# A nanobody against the helical face of a DnaJ domain

The nanobody covers a largely helical surface of a DnaJ domain-containing protein from an Anaerolineae bacterium, where aromatic and aliphatic side chains lie among basic ones, next to a loop carrying histidine and aspartate. Every structure and outcome here comes from computation, and no affinity has been measured.

Target sequence: MLQDAKLDIAYKQLGLTRDAVEDDVKSAFRKLARECHPDVSHLPKEEAEHRFRAIIEAYTYIRTTNGW

Starting nanobody: QVQLQESGGGLVQAGGSLRLSCAASGRLSEFKILAWFRQTPGKEREFVAAILGIGDVELYADSVKGRLTISRGNAKNTVSLQMNVLKPDDTAVYYCAAKVFIYEGTYRYWGQGTQVTVSS

This is the structural model for those sequences.
């Protein structure tokens, strides 16, 4: 299904698979946010912003899809 | 339409503690990031700490990790900065700042600042 493919992509963006539990998803998101956020990241600003946007979109999609 | 007001600044000896608060008026639910910056005369404003609206992720500048803690306050529409083991280098005007959209490149709203002075 299209929803399954988008969900798989979102989990992959967080370095996870679909069998990850809610706490694993939250932990992965928090770790990546601390690494990628432009105010704290050692990455070039444009790259940090791009990565940060991607993890926010992935986390948001997972939360809404699972009803968290 | 949105205003940020800092409080809690003051004079403290090195090794001491202070707790800063920032009260937001208006539509706080619109803010996706709340942050603290600081500035010494003649220098650019420096990021200190932020808290994200999503996931309540706390971010800290390397220079303050382990000594400063950002949190949402008990009162509605507040954010706090607990400052421990203060050093003379922490002397600055501390500003509360906010972004409405988490992807914004700049902080749109700023408070007036509160002075923190750490004496030797």
């Amino acid at each position: 299904m299209l929803q399954d493919a988008k969900l798989d992509i979102a989990y992959k963006q967080l370095g996870l698979t679909r069998d990850a539990v809610e706490d694993d998803v939250k932990s992965a998101f928090r770790k990546l946010a601390r690494e990628c956020h432009p105010d704290v990241s050692h990455l070039p600003k444009e790259e940090a912003e791009h990565r940060f946007r991607a993890i926010i979109e992935a986390y948001t999609y997972i939360r809404t899809t699972n009803g968290w | 339409q949105v205003q940020l007001q800092e409080s809690g600044g003051g004079l403290v000896q090195a090794g001491g503690s202070l707790r800063l608060s920032c009260a937001a008026s208006g539509r706080l639910s619109e803010f996706k990031i709340l942050a603290w910056f600081r500035q010494t005369p003649g220098k650019e404003r420096e990021f200190v700490a932020a808290i994200l609206g999503i996931g309540d992720v706390e971010l800290y500048a390397d220079s303050v990790k382990g000594r400063l803690t950002i949190s949402r306050g008990n009162a509605k529409n507040t954010v706090s900065l607990q400052m421990n083991v203060l050093k003379p280098d922490d002397t600055a005007v501390y500003y509360c700042a906010a972004k409405v959209f988490i992807y914004e490149g700049t902080y749109r709203y700023w408070g007036q600042g509160t002075q923190v002075t750490v004496s030797s």

Numbering runs sequentially along each chain, without an antibody scheme. At the outset, CDR2 lies across the target's Phe29, Arg30 and Ala33, CDR3 meets its Phe52, Arg53 and Ile56, and the binder's Phe47 and Tyr107 reach the target loop at Asp39. Each round alters the parent sequence, meaning the best design so far, and is judged against it.

## CDR2 and CDR3 on the helices

The first round makes V57N in CDR2, and the predicted effect on binding is a large reduction. The binder's Val57 rests against the target's Phe29, Arg30 and Ala33, whereas the asparagine variant has no reliable placement. An amide probably pays to shed its water here and finds little to bond with.

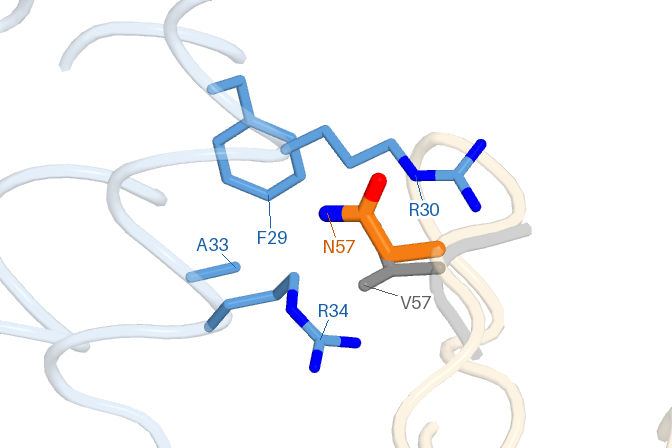
V57N beside target Phe29, Arg30, Ala33 and Arg34, with the old side chain gray, the new one orange and target residues blue. In every panel, a dashed line is a polar contact in that particular model; the text goes by what most predictions agree on, which may be fewer bonds.

With G53S, also in CDR2, the binder is predicted to bind more tightly. Neither glycine nor serine holds a contact with the target, but the binder's Asp56 gains a salt bridge to target Lys26. Serine may restrain the loop in a shape that brings the charges together. G53S joins the parent sequence.

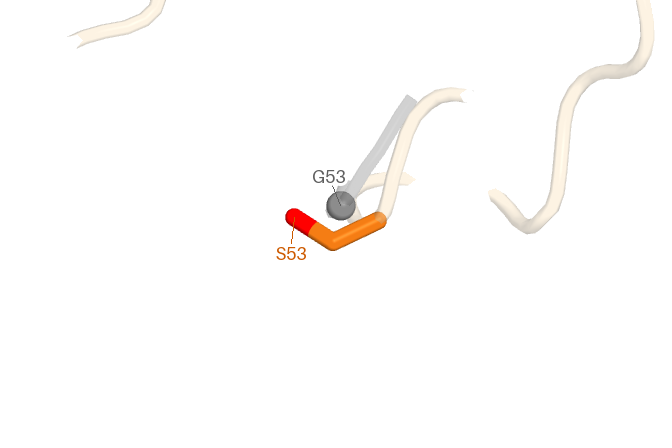
G53S, with no target residue near enough to draw.

Making Y103N in CDR3 gives a binder expected to match the parent sequence. Tyrosine lies against the target's Arg53 and Ile56; asparagine keeps only Arg53, and the binder's Leu52 loses touch with target His37. The ring seems dispensable, but the tyrosine stays.

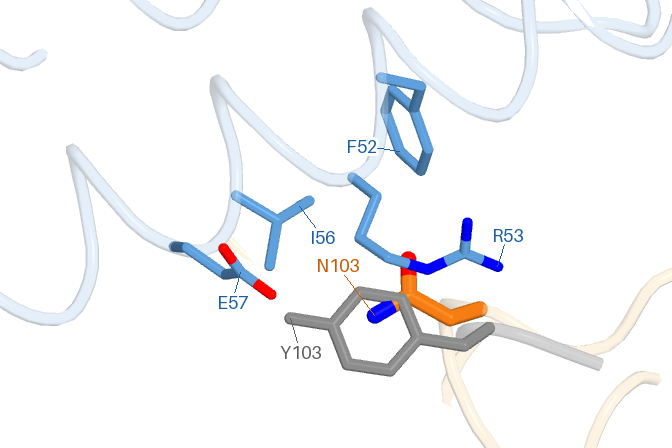
Y103N with target Phe52, Arg53, Ile56 and Glu57.

After V57D in CDR2, the complex is predicted to form far less readily. Valine's packing on target Phe29, Arg30 and Ala33 again gives way to an uncertain pose. Despite the nearby arginine, this spot apparently suits a nonpolar group better than an amide or a carboxylate.

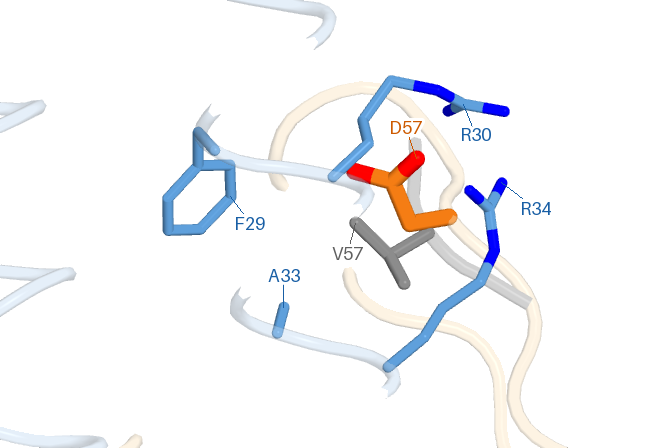
V57D laid onto the earlier design's pose, with target Phe29, Arg30, Ala33 and Arg34.

## CDR2 along the basic residues

The next round pairs G55R with E58Y, and the computed effect is a large loss of binding. The binder's Gly55 makes a backbone hydrogen bond to target Arg30, and its Glu58 only grazes Arg34; the variant cannot be placed with confidence. Adding positive charge and removing negative charge could both hurt on this basic surface, but the two substitutions cannot be separated.

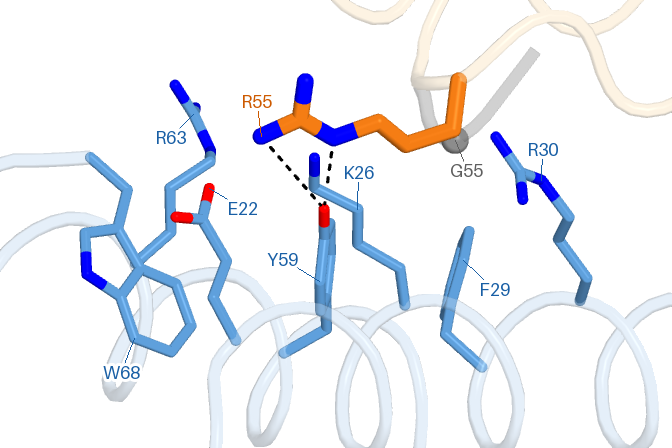
G55R with target Glu22, Lys26, Phe29, Arg30, Tyr59, Arg63 and Trp68.

With D56Q, the modelled binder holds the target less tightly. Glutamine keeps the backbone hydrogen bond to target Arg30 but loses the salt bridge to Lys26, which suggests that the charge contributes.

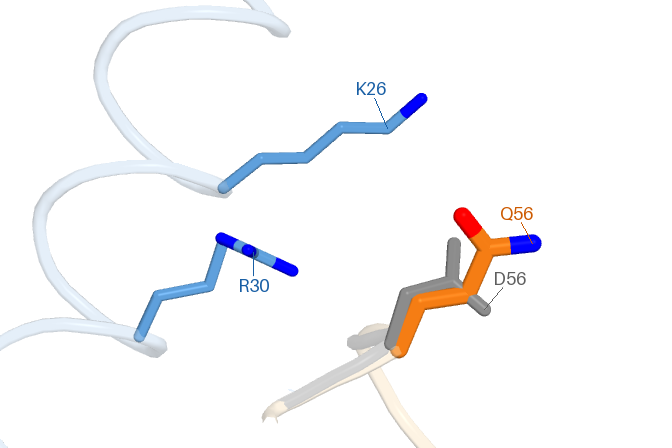
D56Q with target Lys26 and Arg30.

If E58W and L59I go in together, the parent sequence is predicted to remain the better binder. Tryptophan, like glutamate, merely brushes target Arg34. Isoleucine keeps leucine's contacts with target His37 and Val40 but gives up Arg34, and the binder's Asp56 loses both its salt bridge and its hydrogen bond. The loop may have shifted, through either substitution or both.

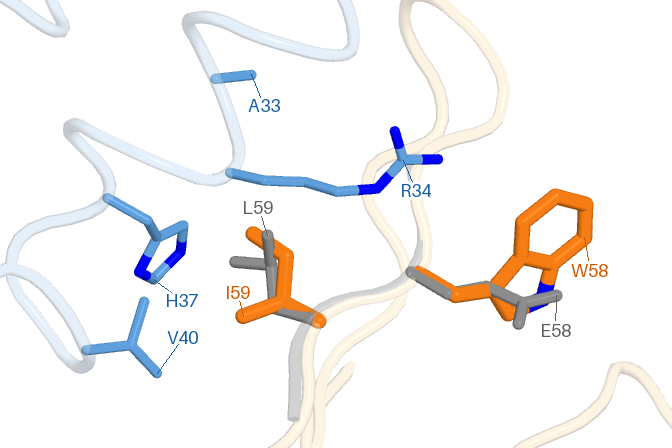
L59I and E58W with target Ala33, Arg34, His37 and Val40.

After D56E, the complex is expected to form about as readily as before. Glutamate preserves both the salt bridge to target Lys26 and the backbone bond to Arg30. Set beside the similarly sized glutamine, it argues that charge matters more than length here. The parent sequence keeps its aspartate.

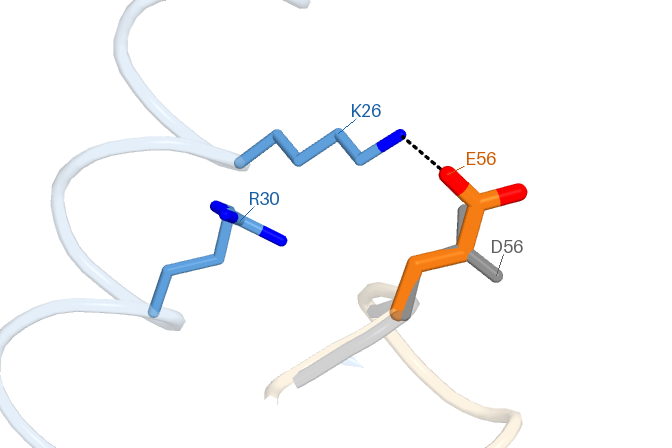
D56E with target Lys26 and Arg30.

## CDR3 and the neighboring CDR1

The predicted effect of Y103I in CDR3 is neutral. Isoleucine keeps target Arg53 and trades Ile56 for Glu49 and Phe52, while the binder's Glu104 picks up a salt bridge to Arg53. These new contacts bring no net gain, and the substitution is set aside.

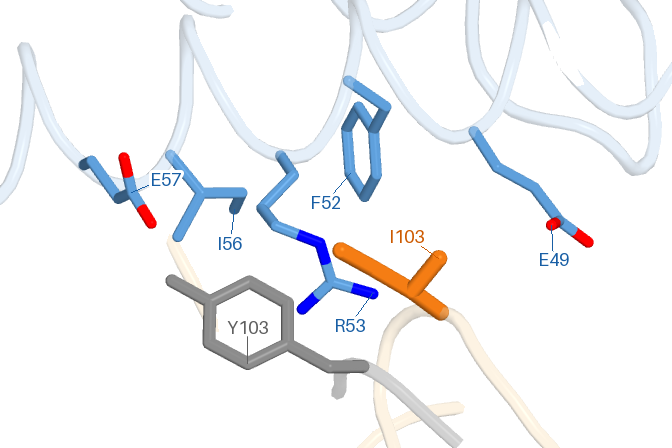
Y103I with target Glu49, Phe52, Arg53, Ile56 and Glu57.

With Y103L, the binder is predicted to grip the target more tightly. Leucine retains tyrosine's contacts with target Arg53 and Ile56 and adds Phe52, although the binder's Leu52 slips off target His37. Of the side chains tried here, only leucine reaches both Phe52 and Ile56, so shape probably counts beyond hydrophobicity alone. Y103L is carried forward.

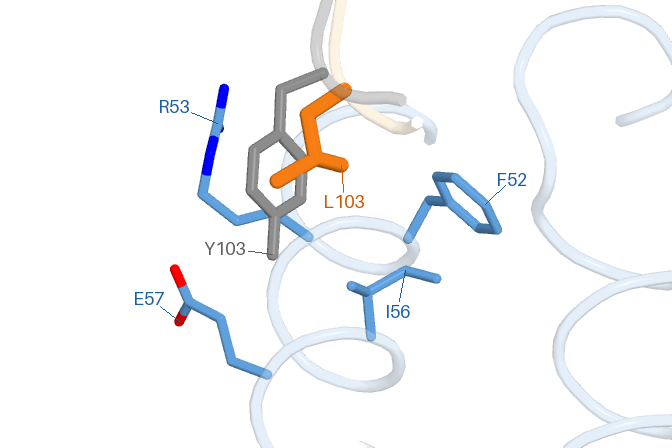
Y103L with target Phe52, Arg53, Ile56 and Glu57.

Combining I33T in CDR1 with G105P in CDR3 gives a design computed to outperform the parent sequence. The binder's Ile33 only skims target His37, and threonine makes no lasting contact; neither does glycine or proline at position 105. The binder's Leu52, however, regains target His37. Proline might stiffen CDR3, or threonine might leave Leu52 more room, but neither can be credited alone. Both are kept.

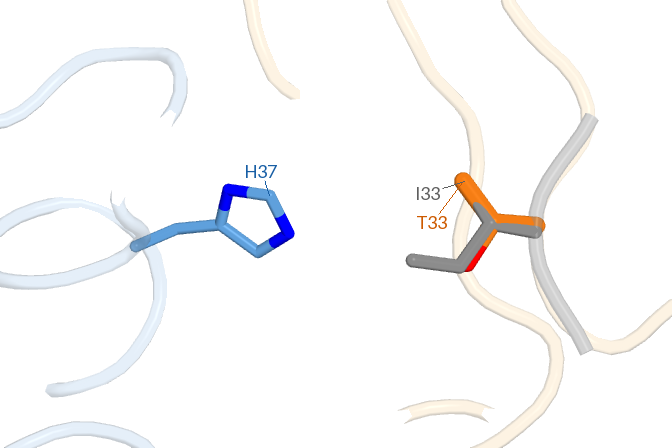
I33T with target His37.

With L34I in CDR1 and V100L in CDR3, the complex should form about as readily, by prediction. Neither position engages the target before or after, and these conservative exchanges are not retained.

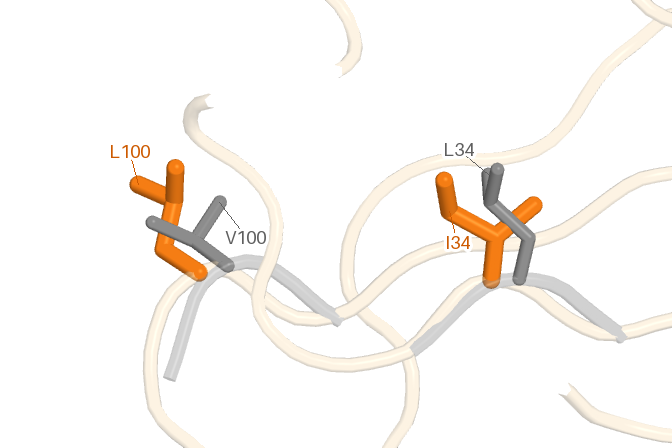
L34I and V100L, with no target residue close enough to show.

Taken alone, L34I also has a neutral predicted effect. Isoleucine stays clear of the target just as leucine does, which suggests that the previous round did not hide a gain canceled by a loss. The parent sequence is unchanged.

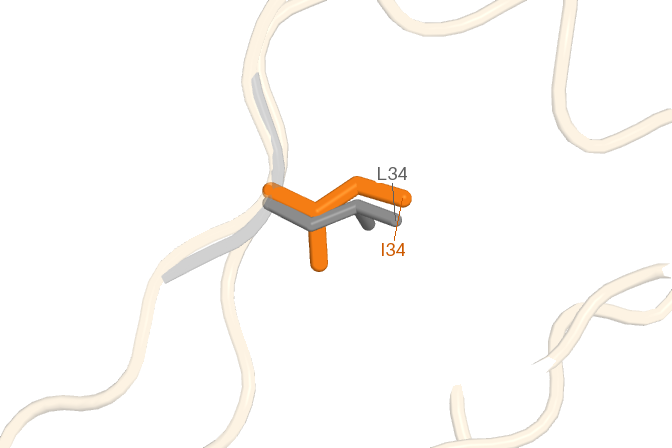
L34I, with no target residue in drawing range.

## Around the target's aromatic residues

With I54V in CDR2, the modelled binder holds on about as tightly. Valine meets the same target residues that isoleucine now does, Phe29, Ile56 and Tyr59, so the extra carbon seems to add little. The isoleucine stays.

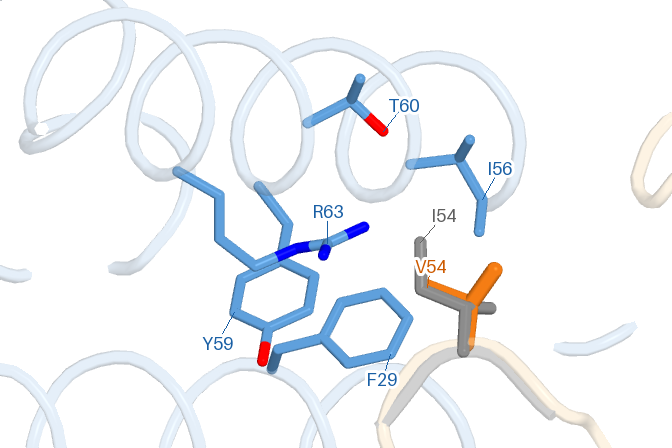
I54V with target Phe29, Ile56, Tyr59, Thr60 and Arg63.

If I102T is made in CDR3, the result is expected to match the parent sequence. Threonine still lies against target Phe52 and Ile56, perhaps because it shares isoleucine's branched shape and offers a methyl group. It is tolerated but not adopted.

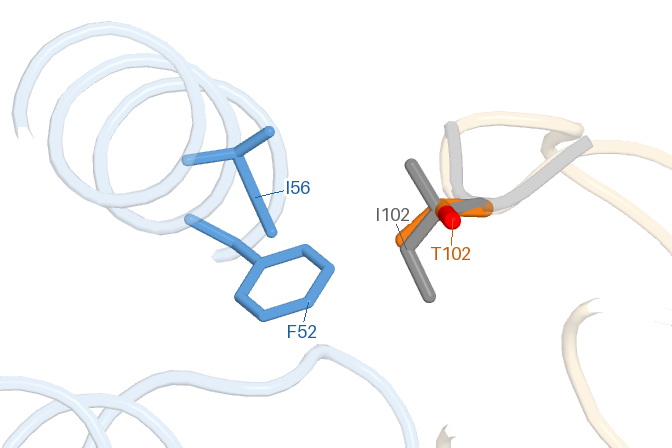
I102T with target Phe52 and Ile56.

When the binder takes L52W in CDR2 and Y107K in CDR3, the complex is predicted to form far less readily. The binder's Leu52 sits against target His37 and Phe52, and its Tyr107 both packs against and hydrogen bonds to target Asp39. The variant has no dependable pose. Tryptophan may be too bulky, or lysine a poor stand-in for the ring despite its complementary charge; this round cannot tell us which.

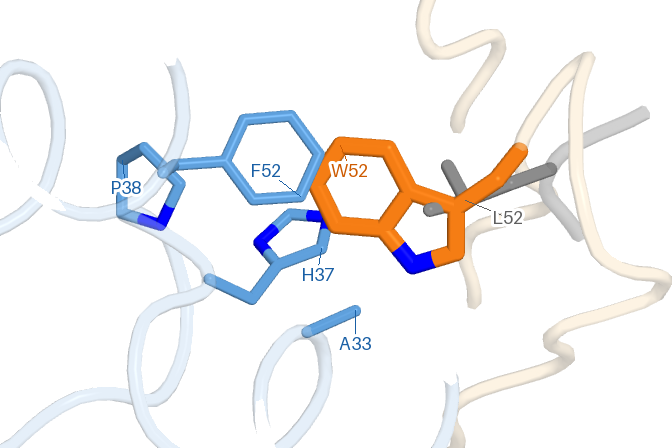
L52W with target Ala33, His37, Pro38 and Phe52.

The computed effect of L52Q on its own is a large reduction in binding. Glutamine keeps target Phe52 and loses His37. That contact also disappears with Y103N and Y103L without a net penalty, so the likelier cost is placing a polar amide against a hydrophobic patch.

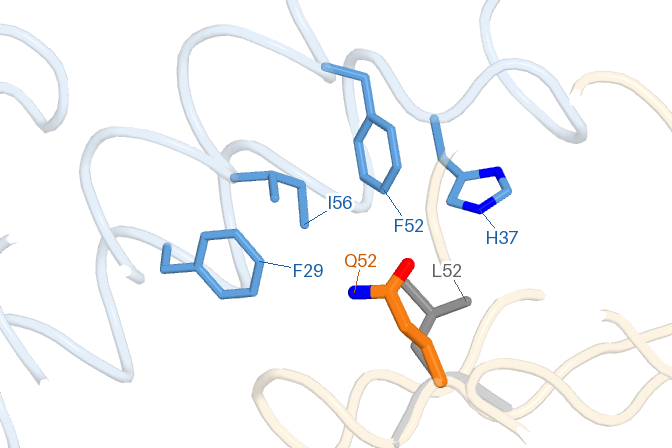
L52Q with target Phe29, His37, Phe52 and Ile56.

## The margins of the site

With E58Q in CDR2, the binder is predicted to bind about as tightly. Glutamate grazes target Arg34, and glutamine grazes both Arg30 and Arg34. This peripheral charge appears unnecessary, though the parent sequence retains it.

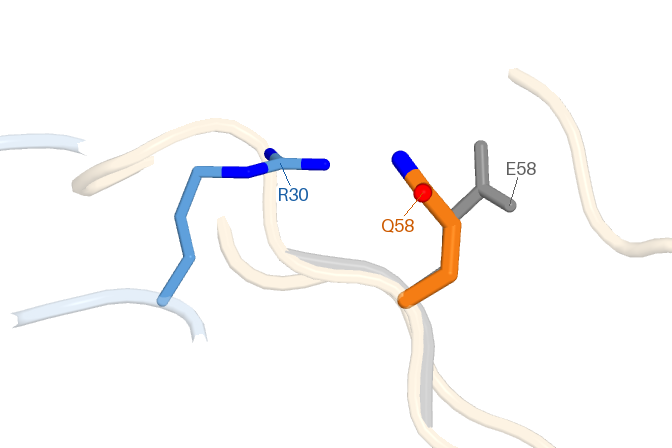
E58Q with target Arg30.

Making L34V in CDR1 yields a binder expected to equal the parent sequence. Valine, like leucine and isoleucine here, makes no persistent contact with the target, and the leucine stays.

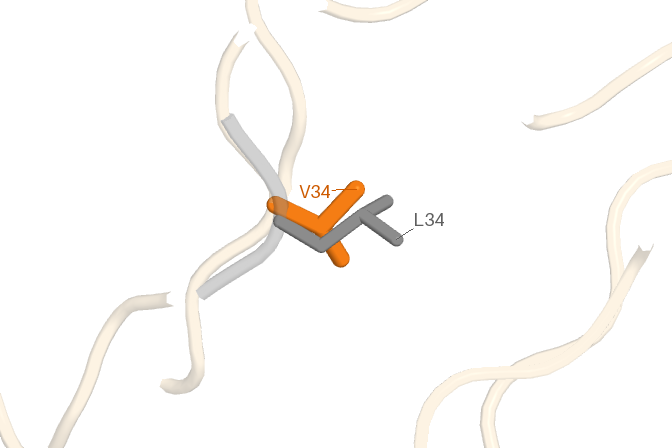
L34V, with no target residue near enough to appear.

## The interface as a whole

The best design carries I33T, G53S, Y103L and G105P, and is predicted to bind far better than the starting nanobody. Its interface is modelled with confidence and includes a hydrogen bond from the binder's framework Asp62 to target His42.

Final nanobody: QVQLQESGGGLVQAGGSLRLSCAASGRLSEFKTLAWFRQTPGKEREFVAAILSIGDVELYADSVKGRLTISRGNAKNTVSLQMNVLKPDDTAVYYCAAKVFILEPTYRYWGQGTQVTVSS

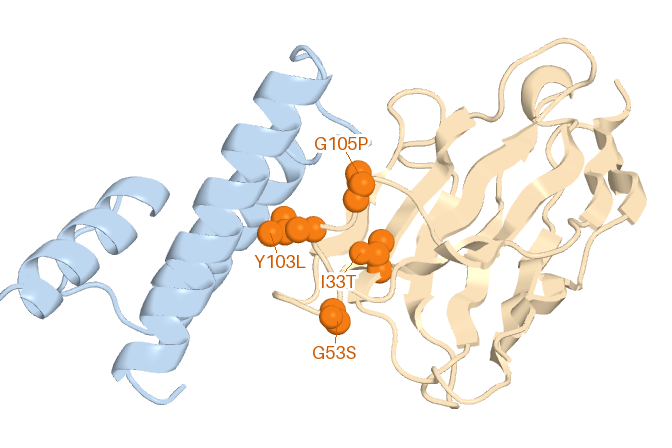
The final complex, with the target pale blue, the binder pale orange and side chains that differ from the start as orange spheres.

The predictions favor aliphatic side chains over the target's nonpolar patch: binder Val57 against Phe29 and Ala33, Leu52 against His37 and Phe52, and Leu103 across Phe52, Arg53 and Ile56. They also favor an acid, aspartate or glutamate, at binder position 56 facing target Lys26. Away from direct contact, they prefer Ser53 and the Thr33 and Pro105 pair, possibly for loop shape.

The binder's Gly55, Leu59 and Tyr107 are changed only in unfavorable pairs, so keeping them is cautious rather than proven, and its Phe47 goes untested. There is more latitude at binder position 54 for valine, 102 for threonine, 58 for glutamine and 34 for isoleucine or valine. What the predictions most clearly discourage is a polar side chain at binder position 52 or 57, and, less severely, losing the charge at 56.